Side-chain replacements in a nanobody against a BACON domain-containing protein

The target is a BACON domain-containing protein from Gordonia malaquae.

Target sequence: MQAPHATDLEDLGLQVSHDVESPWVTTVTATNYVDESITVTWSTQEDFAWIQFSISETPRVEIYRDQVESLQFSRDPNGSLQIHISTRWPDTSGSTRITLDNRVIIRDSVTQSN

Starting nanobody and first template, numbered sequentially along the chain: DVQLVESGGGLVQPGGSLRLSCAASGDISRFLLNGWYRQAPGKQRELVATISFNGNTKYADSVKGRFTISRDNAKNTVYLQMNSLRPEDTAVYYCNAFVLGRDNRARLYWGQGTLVTVSS

A model of the two together, with the target as the first chain:
């Protein structure tokens, strides 16, 4: 999978952690001022991503993605955090886009190949 | 902290069956991915089967149709049912798990392994 390095994530102001015995596993957490949180955990060796959306520390949405092709973090010009997860299967592709600013928005799509 | 303990290995004749268990204990909120791996003498450790958070399973081609991975979340236990065993299935079998703890961080844990010997 294509994934950012820890320094790229820290440059975006994100809280990053790694598992000591599995440094290819990374967790990022971001929280807005209304206590909505996104946690993303991924493994670059097993090519999975796990996403949790929480409100006041209560999980509301939990998403598991396998066969992750790429994982990208960025900030748009207004400072909103953007997270894009793309997946690929033989006949199908997937895209999960998460925007975190004054609210969390999750947009997910699955596209069948012709 | 999490501990994984495999059991159910042993000596079996070709064509026989064994069921391996991987019991997990400790700080477990969710299993993200559980796996069975094996290592024969002088060979690299290889993937046998995985089961994901959503229950999706994957198998190595060499075991597909003969082995079945399953998980009992209430018991924090993962199983490998091995049918139609062959001498080439002889190996030490290891379970692993990506476990989400209470801190919402996933960590990889390995069991100590259980020996499976298939011989006539």

All structures and binding effects are computed rather than measured, and may be mistaken.

(1) The first design carries p.Leu100Phe in CDR3, where leucine rests against target Trp50. Predicted affinity is much lower. The phenylalanine reaches target Trp50 and Glu62, but the pose shifts and binder Arg107 leaves target Asp19, suggesting that the ring is too bulky here.

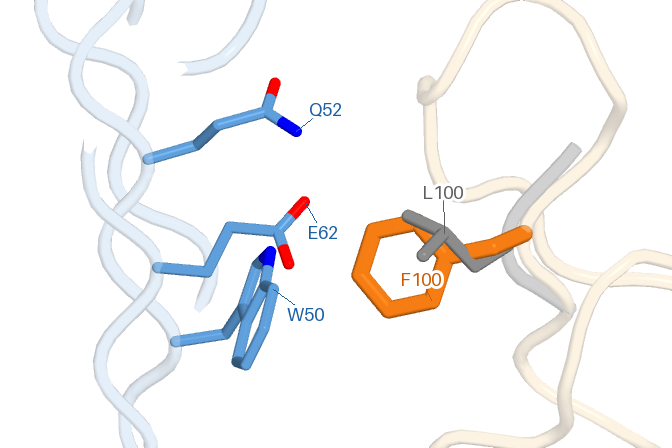
p.Leu100Phe, with the old binder laid onto the new pose, the old side chain gray, the new one orange, and target Trp50, Gln52 and Glu62 blue. Throughout, dashed lines are the polar contacts of just the one model drawn; only those that persist from model to model count as bonds in the text.

(2) The replacement p.Asn104Ser shortens a CDR3 residue that hydrogen-bonds to target Gln52. The design comes out behind in the prediction. Serine only grazes target Gln52 and Pro59, so the uncompensated loss of that bond is the likely cost.

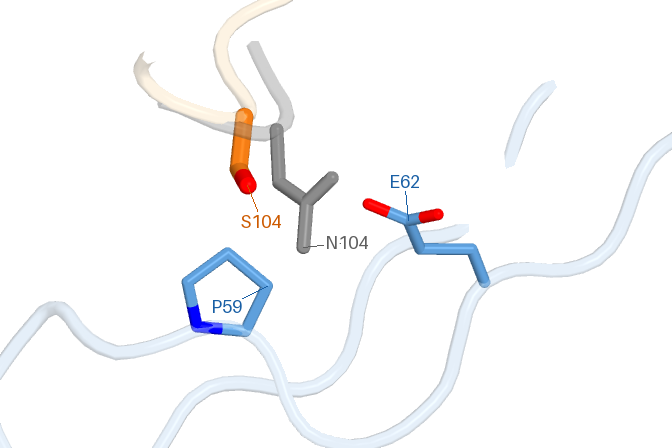
p.Asn104Ser near target Pro59 and Glu62, with the old binder superimposed on the new pose.

(3) In CDR3, p.Phe98Glu + p.Leu100Phe + p.Ala106Ser alters the ring lying against target Val25, Glu46 and Phe48, the leucine on target Trp50, and an alanine with only marginal contacts. Predicted affinity falls sharply. No reliable pose emerges, so contacts cannot explain why, although a carboxylate beside hydrophobic and acidic residues plausibly adds to the cost of binder Phe100.

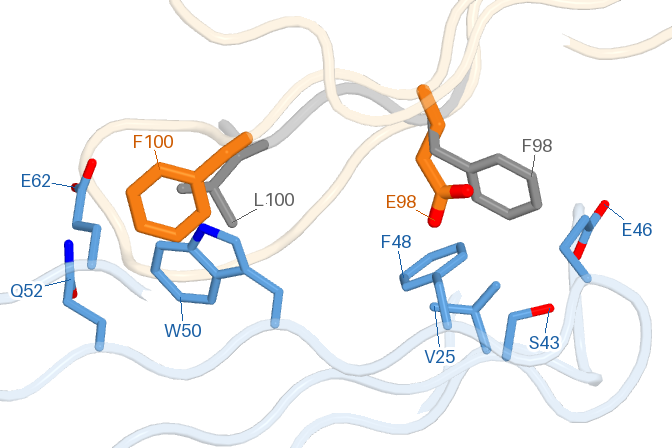
p.Phe98Glu + p.Leu100Phe, with target residues including Val25, Glu46, Phe48 and Trp50.

(4) The CDR3 design p.Leu100Val + p.Asn104Gly + p.Leu108Met changes residues that meet target Trp50, Gln52, and Ser22 with Trp24, respectively. It comes out far ahead in the prediction and becomes the template. Valine stays on target Trp50, glycine bonds to target Gln52 through backbone, and methionine reaches target Phe48. In the shifted pose, binder Tyr37 engages target Trp24 and binder Leu32 meets target Tyr64. A smaller, more flexible loop may seat better, but no single replacement can be credited.

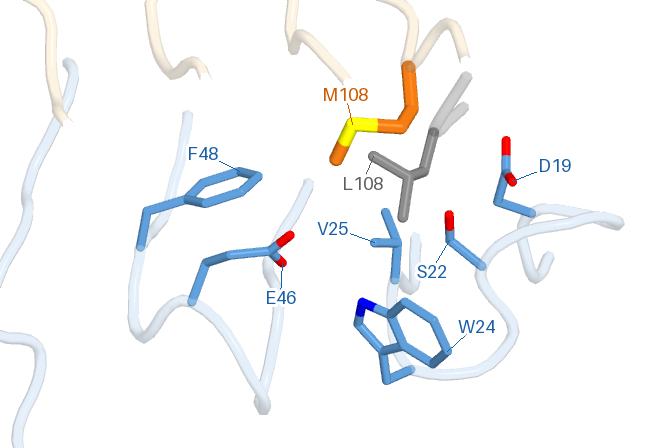
p.Leu108Met near target Ser22, Trp24 and Phe48.

(5) In CDR2, p.Thr50Arg + p.Ser52Asn + p.Phe53Ser replaces the respective partners of target Glu46, Asp66 and Tyr64. Predicted affinity is far below the template's. Arginine forms a salt bridge with target Asp66 and asparagine touches target Tyr64, but the new serine finds no stable partner. The bridge apparently cannot offset the lost aromatic packing and hydrogen bonds.

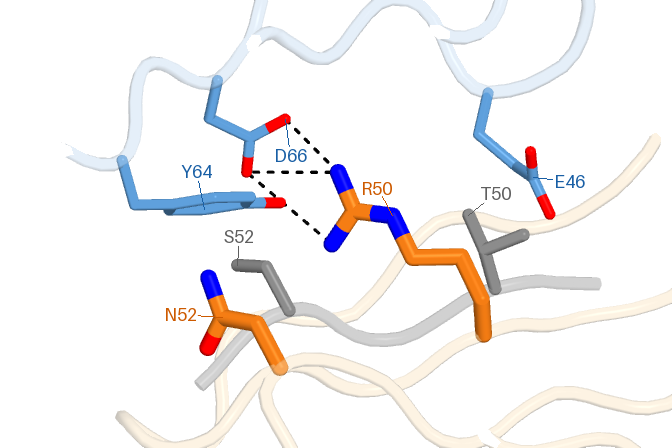
p.Thr50Arg + p.Ser52Asn beside target Glu46, Tyr64 and Asp66.

(6) The design p.Arg30Ser + p.Phe53Tyr + p.Met108Phe changes the CDR1 arginine paired with target Glu62 and the residues against target Tyr64 and Phe48. The prediction puts it far behind. Both new rings keep those partners, but the salt bridge disappears, as do hydrogen bonds from binder Tyr37 and Asn96. The larger side chains may disturb the neighbouring fit.

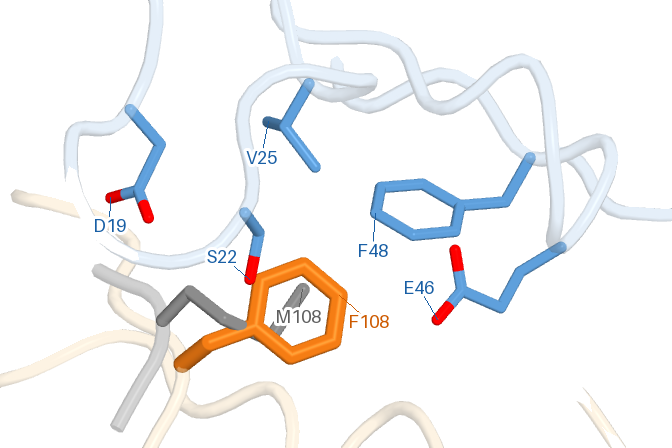
p.Met108Phe near target Ser22, Val25 and Phe48.

(7) With p.Asn56Gln + p.Lys58Arg + p.Phe98Met, the affected residues are a CDR2 asparagine brushing target Asp66, a CDR2 lysine paired with target Asp47, and the ring against target Thr41, Phe48 and Trp50. Predicted affinity is lower. Glutamine remains peripheral, arginine trades the salt bridge for a bond to the backbone of target Glu46, and methionine meets target Val25 and Phe48. Hydrogen bonds lost by binder Tyr37 and Ser52 may contribute to the decline.

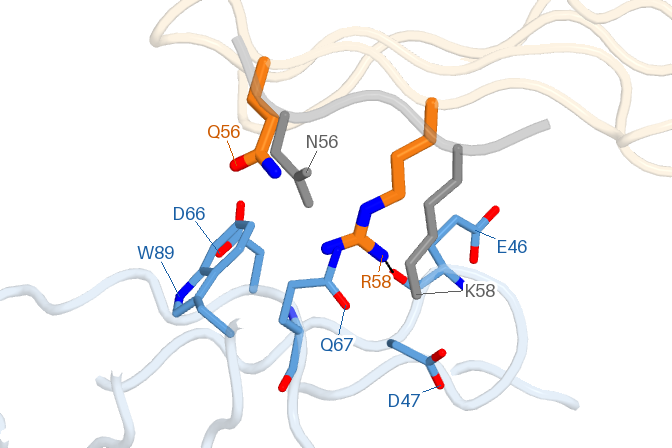
p.Asn56Gln + p.Lys58Arg beside target Glu46, Asp47, Asp66 and Gln67.

(8) The design p.Asn56Arg + p.Lys58Leu + p.Phe98Leu starts from the same three residues and contacts. It comes out ahead in the prediction and is carried forward. As the pose shifts, arginine forms a salt bridge with target Asp66, bonds to the backbone of target Glu46 and lies along target Gln67. Binder Leu58 meets target Gln45, and binder Leu98 covers target Val25 and Phe48. A long cation seems suited to this acidic patch, though its effect is not isolated.

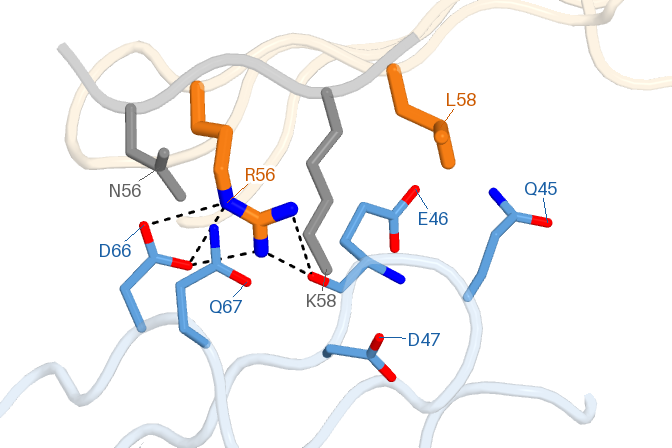
p.Asn56Arg + p.Lys58Leu beside target Gln45, Glu46, Asp66 and Gln67.

(9) In p.Asn34Met + p.Phe53Asp + p.Met108Ile, the outgoing CDR1 asparagine has no lasting contact, the phenylalanine touches target Trp50 and Tyr64, and the methionine touches target Ser22. A much lower predicted affinity follows. Isoleucine meets target Ser22 and Val25, but the other two new residues engage nothing consistently, and binder Arg30 loses its salt bridge. Aspartate is probably a poor match for the aromatic surface.

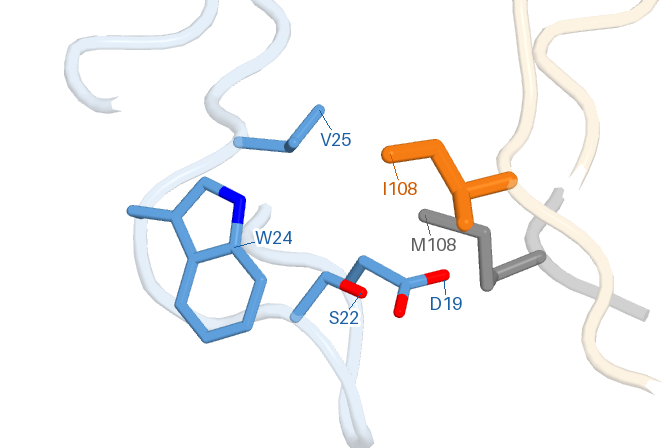
p.Met108Ile near target Ser22, Trp24 and Val25.

(10) The design p.Phe53Asp + p.Arg56Asn + p.Leu58Lys removes the same ring and returns the partners of target Asp66 and Gln45 to their starting identities. It falls far behind in the prediction. Asparagine hydrogen-bonds to target Asp66 and lysine regains target Asp47, but aspartate is again unengaged and the pose moves. Losing the ring and losing the arginine may both matter.

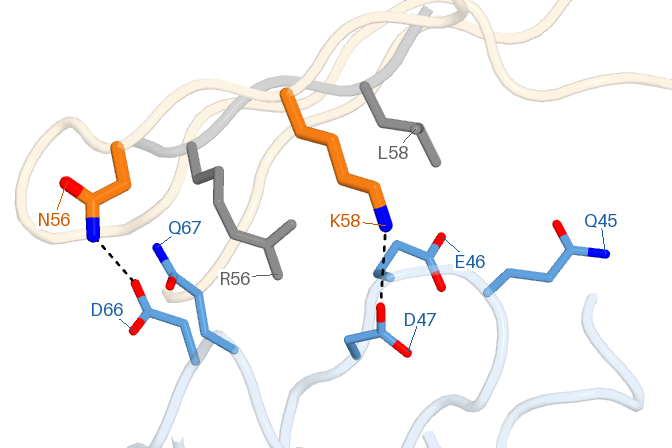
p.Arg56Asn + p.Leu58Lys beside target Gln45, Asp47 and Asp66.

(11) Next, p.Phe53Leu + p.Asn54Trp + p.Gly104His replaces that ring, its CDR2 neighbour contacting target Tyr64 and Asp66, and the glycine bonded to target Gln52. Predicted affinity drops steeply. Tryptophan lies on target Tyr64 and histidine on target Pro59, neither keeping its predecessor's hydrogen bond. Leucine makes no stable contact, suggesting that hydrophobicity alone is insufficient at binder position 53.

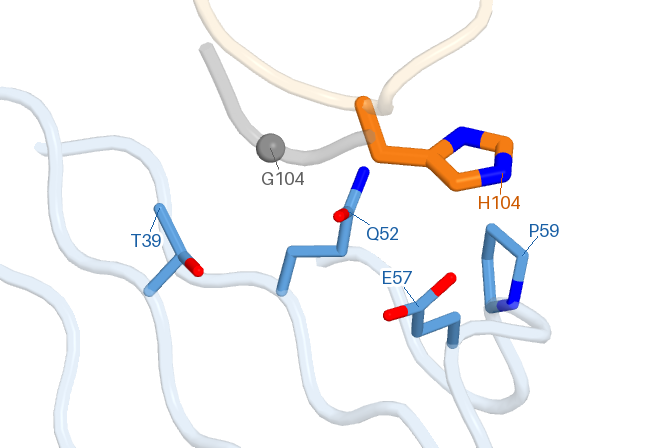
p.Gly104His near target Gln52 and Pro59.

(12) The replacements p.Thr50Tyr + p.Gly101Trp + p.Met108Asn affect a threonine hydrogen-bonded to target Glu46, a CDR3 glycine with a backbone bond to target Gln52, and the methionine on target Ser22. The design trails the template widely in the prediction. Asparagine bonds to target Ser22, but tyrosine touches target Glu46 without a hydrogen bond, and tryptophan has no steady partner. Large rings may fit poorly where small residues made close polar contacts.

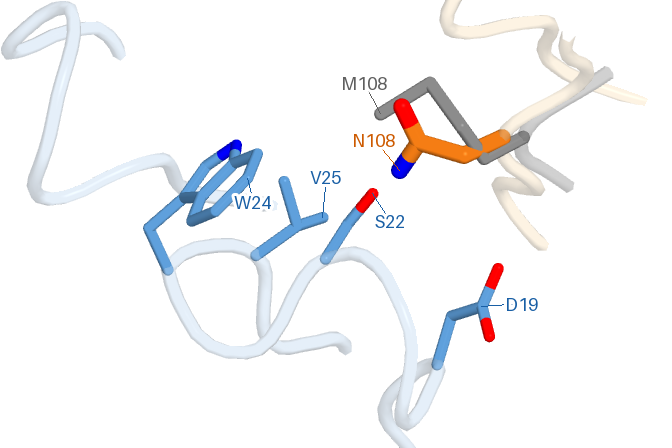
p.Met108Asn near target Asp19, Ser22 and Trp24.

(13) The single replacement p.Arg30Met removes the CDR1 salt bridge with target Glu62. Predicted affinity is higher, and this design becomes the template. Methionine settles against target Trp50, which binder Phe53 releases, while binder Trp110 gains contacts with target Glu21 and Ser22. A flexible nonpolar chain on the indole appears to be worth more than the charge pair.

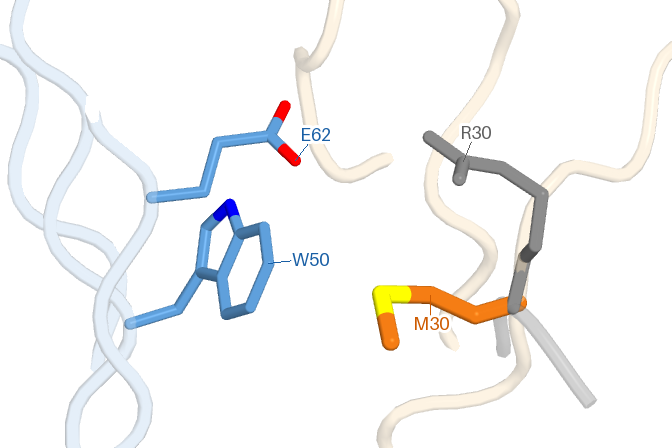
p.Arg30Met beside target Trp50 and Glu62.

(14) In CDR1, p.Phe31Val changes a residue with no persistent target contact. Predicted affinity is essentially unchanged. Valine also stays clear of the target, which probably explains the tolerance, and the template keeps Phe31.

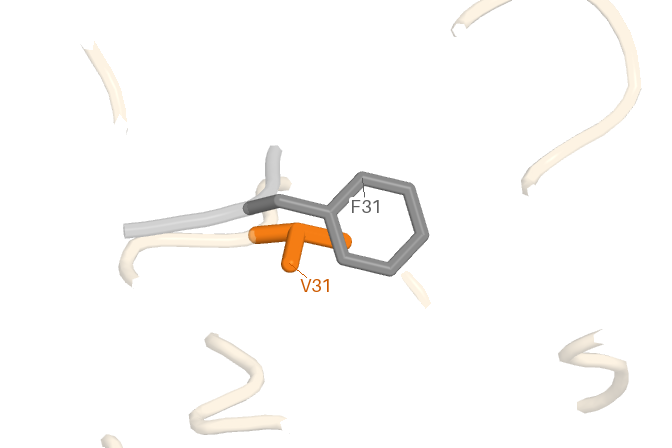
p.Phe31Val, with no target residue close enough to draw.

(15) The design p.Leu32Phe + p.Phe53Thr + p.Leu58Val alters the CDR1 leucine nestled among target Phe48, Trp50 and Tyr64, plus the CDR2 residues on target Tyr64 and Gln45. It comes out far behind in the prediction. The new phenylalanine misses target Phe48, threonine turns to hydrogen-bond with target Asp66, and valine loses contact. Binder Tyr37 and Leu47 also leave target Gln45, so the added polar bonds seem not to repay the lost packing.

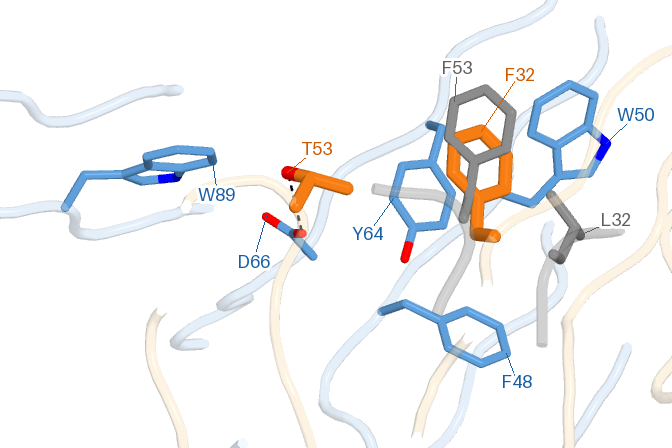
p.Leu32Phe + p.Phe53Thr beside target Phe48, Trp50, Tyr64 and Asp66.

(16) In p.Ser52Thr + p.Leu58Ile + p.Arg105Tyr, the outgoing serine skims target Tyr64, the leucine touches target Gln45, and the CDR3 arginine meets target Thr39 and bonds to target Gln52. The prediction is about level, and the template stays. Threonine and isoleucine both contact target Glu46, while tyrosine keeps only target Thr39. New packing may balance the missing hydrogen bond.

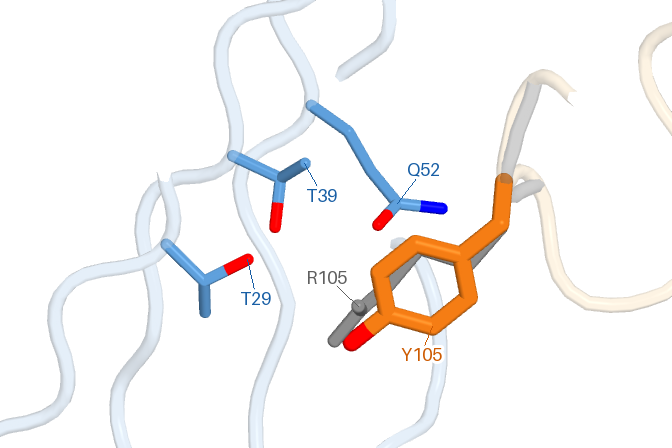
p.Arg105Tyr near target Thr29, Thr39 and Gln52.

(17) The replacement p.Leu32Ile moves the branch point of the side chain lying among target Phe48, Trp50 and Tyr64. Predicted affinity holds steady, and the template retains leucine. Isoleucine reaches the same rings, suggesting that either aliphatic shape fits.

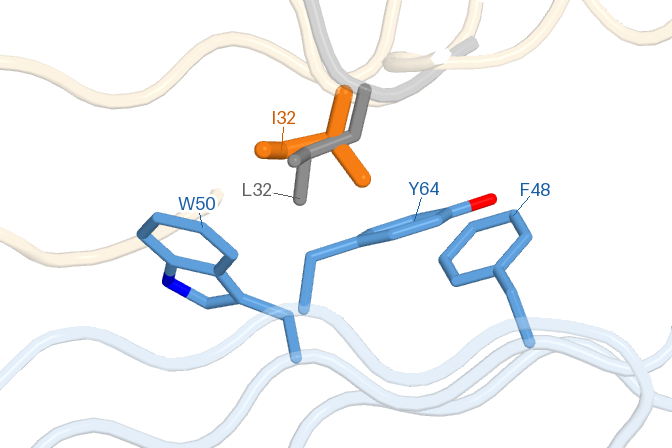
p.Leu32Ile among target Phe48, Trp50 and Tyr64.

The best design overall is design 13, which carries p.Arg30Met + p.Asn56Arg + p.Lys58Leu + p.Phe98Leu + p.Leu100Val + p.Asn104Gly + p.Leu108Met. Its predicted affinity is far higher than the starting nanobody's, and its interface is modelled with confidence.

Final sequence: DVQLVESGGGLVQPGGSLRLSCAASGDISMFLLNGWYRQAPGKQRELVATISFNGRTLYADSVKGRFTISRDNAKNTVYLQMNSLRPEDTAVYYCNALVVGRDGRARMYWGQGTLVTVSS

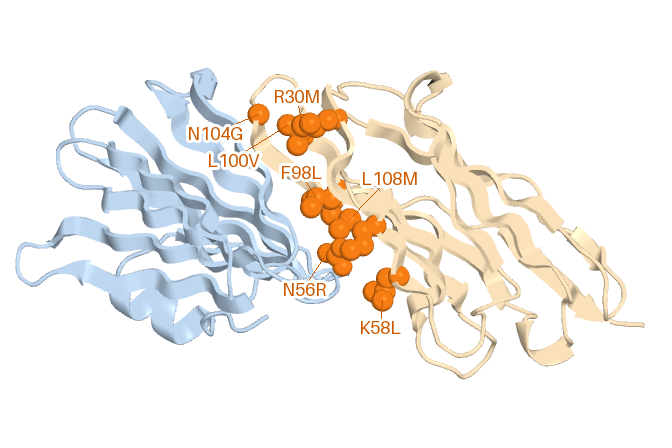
The final complex, with the target pale blue, the binder pale orange, and side chains that differ from the start as orange spheres.

The predictions favor a binder that covers target Phe48, Trp50 and Tyr64 with moderately sized nonpolar side chains: Met30, Leu32 or Ile32, Leu33, Leu98 and Val100, together with the ring of Phe53. Every design replacing that ring falls far behind, although each also carries other replacements.

Around this core, they favor binder Arg56 against target Asp66, binder Thr50 bonded to target Glu46, binder Leu58 on target Gln45, and binder Gly104 in a loop that offers its backbone to target Gln52. Binder Met108 and framework residues Tyr37, Arg45 and Trp110 hold the target's Glu21 to Val25 stretch. Among the retained replacements, only Met30 is tested alone; the others are supported as groups.

The predictions disfavor binder Phe100 and Ser104 individually. Less certainly, they also argue against acidic residues at binder positions 53 and 98, and large rings at 32, 50, 101 and 108. An added salt bridge or hydrogen bond offers no assured gain in predicted affinity when packing on the target's aromatic patch is lost.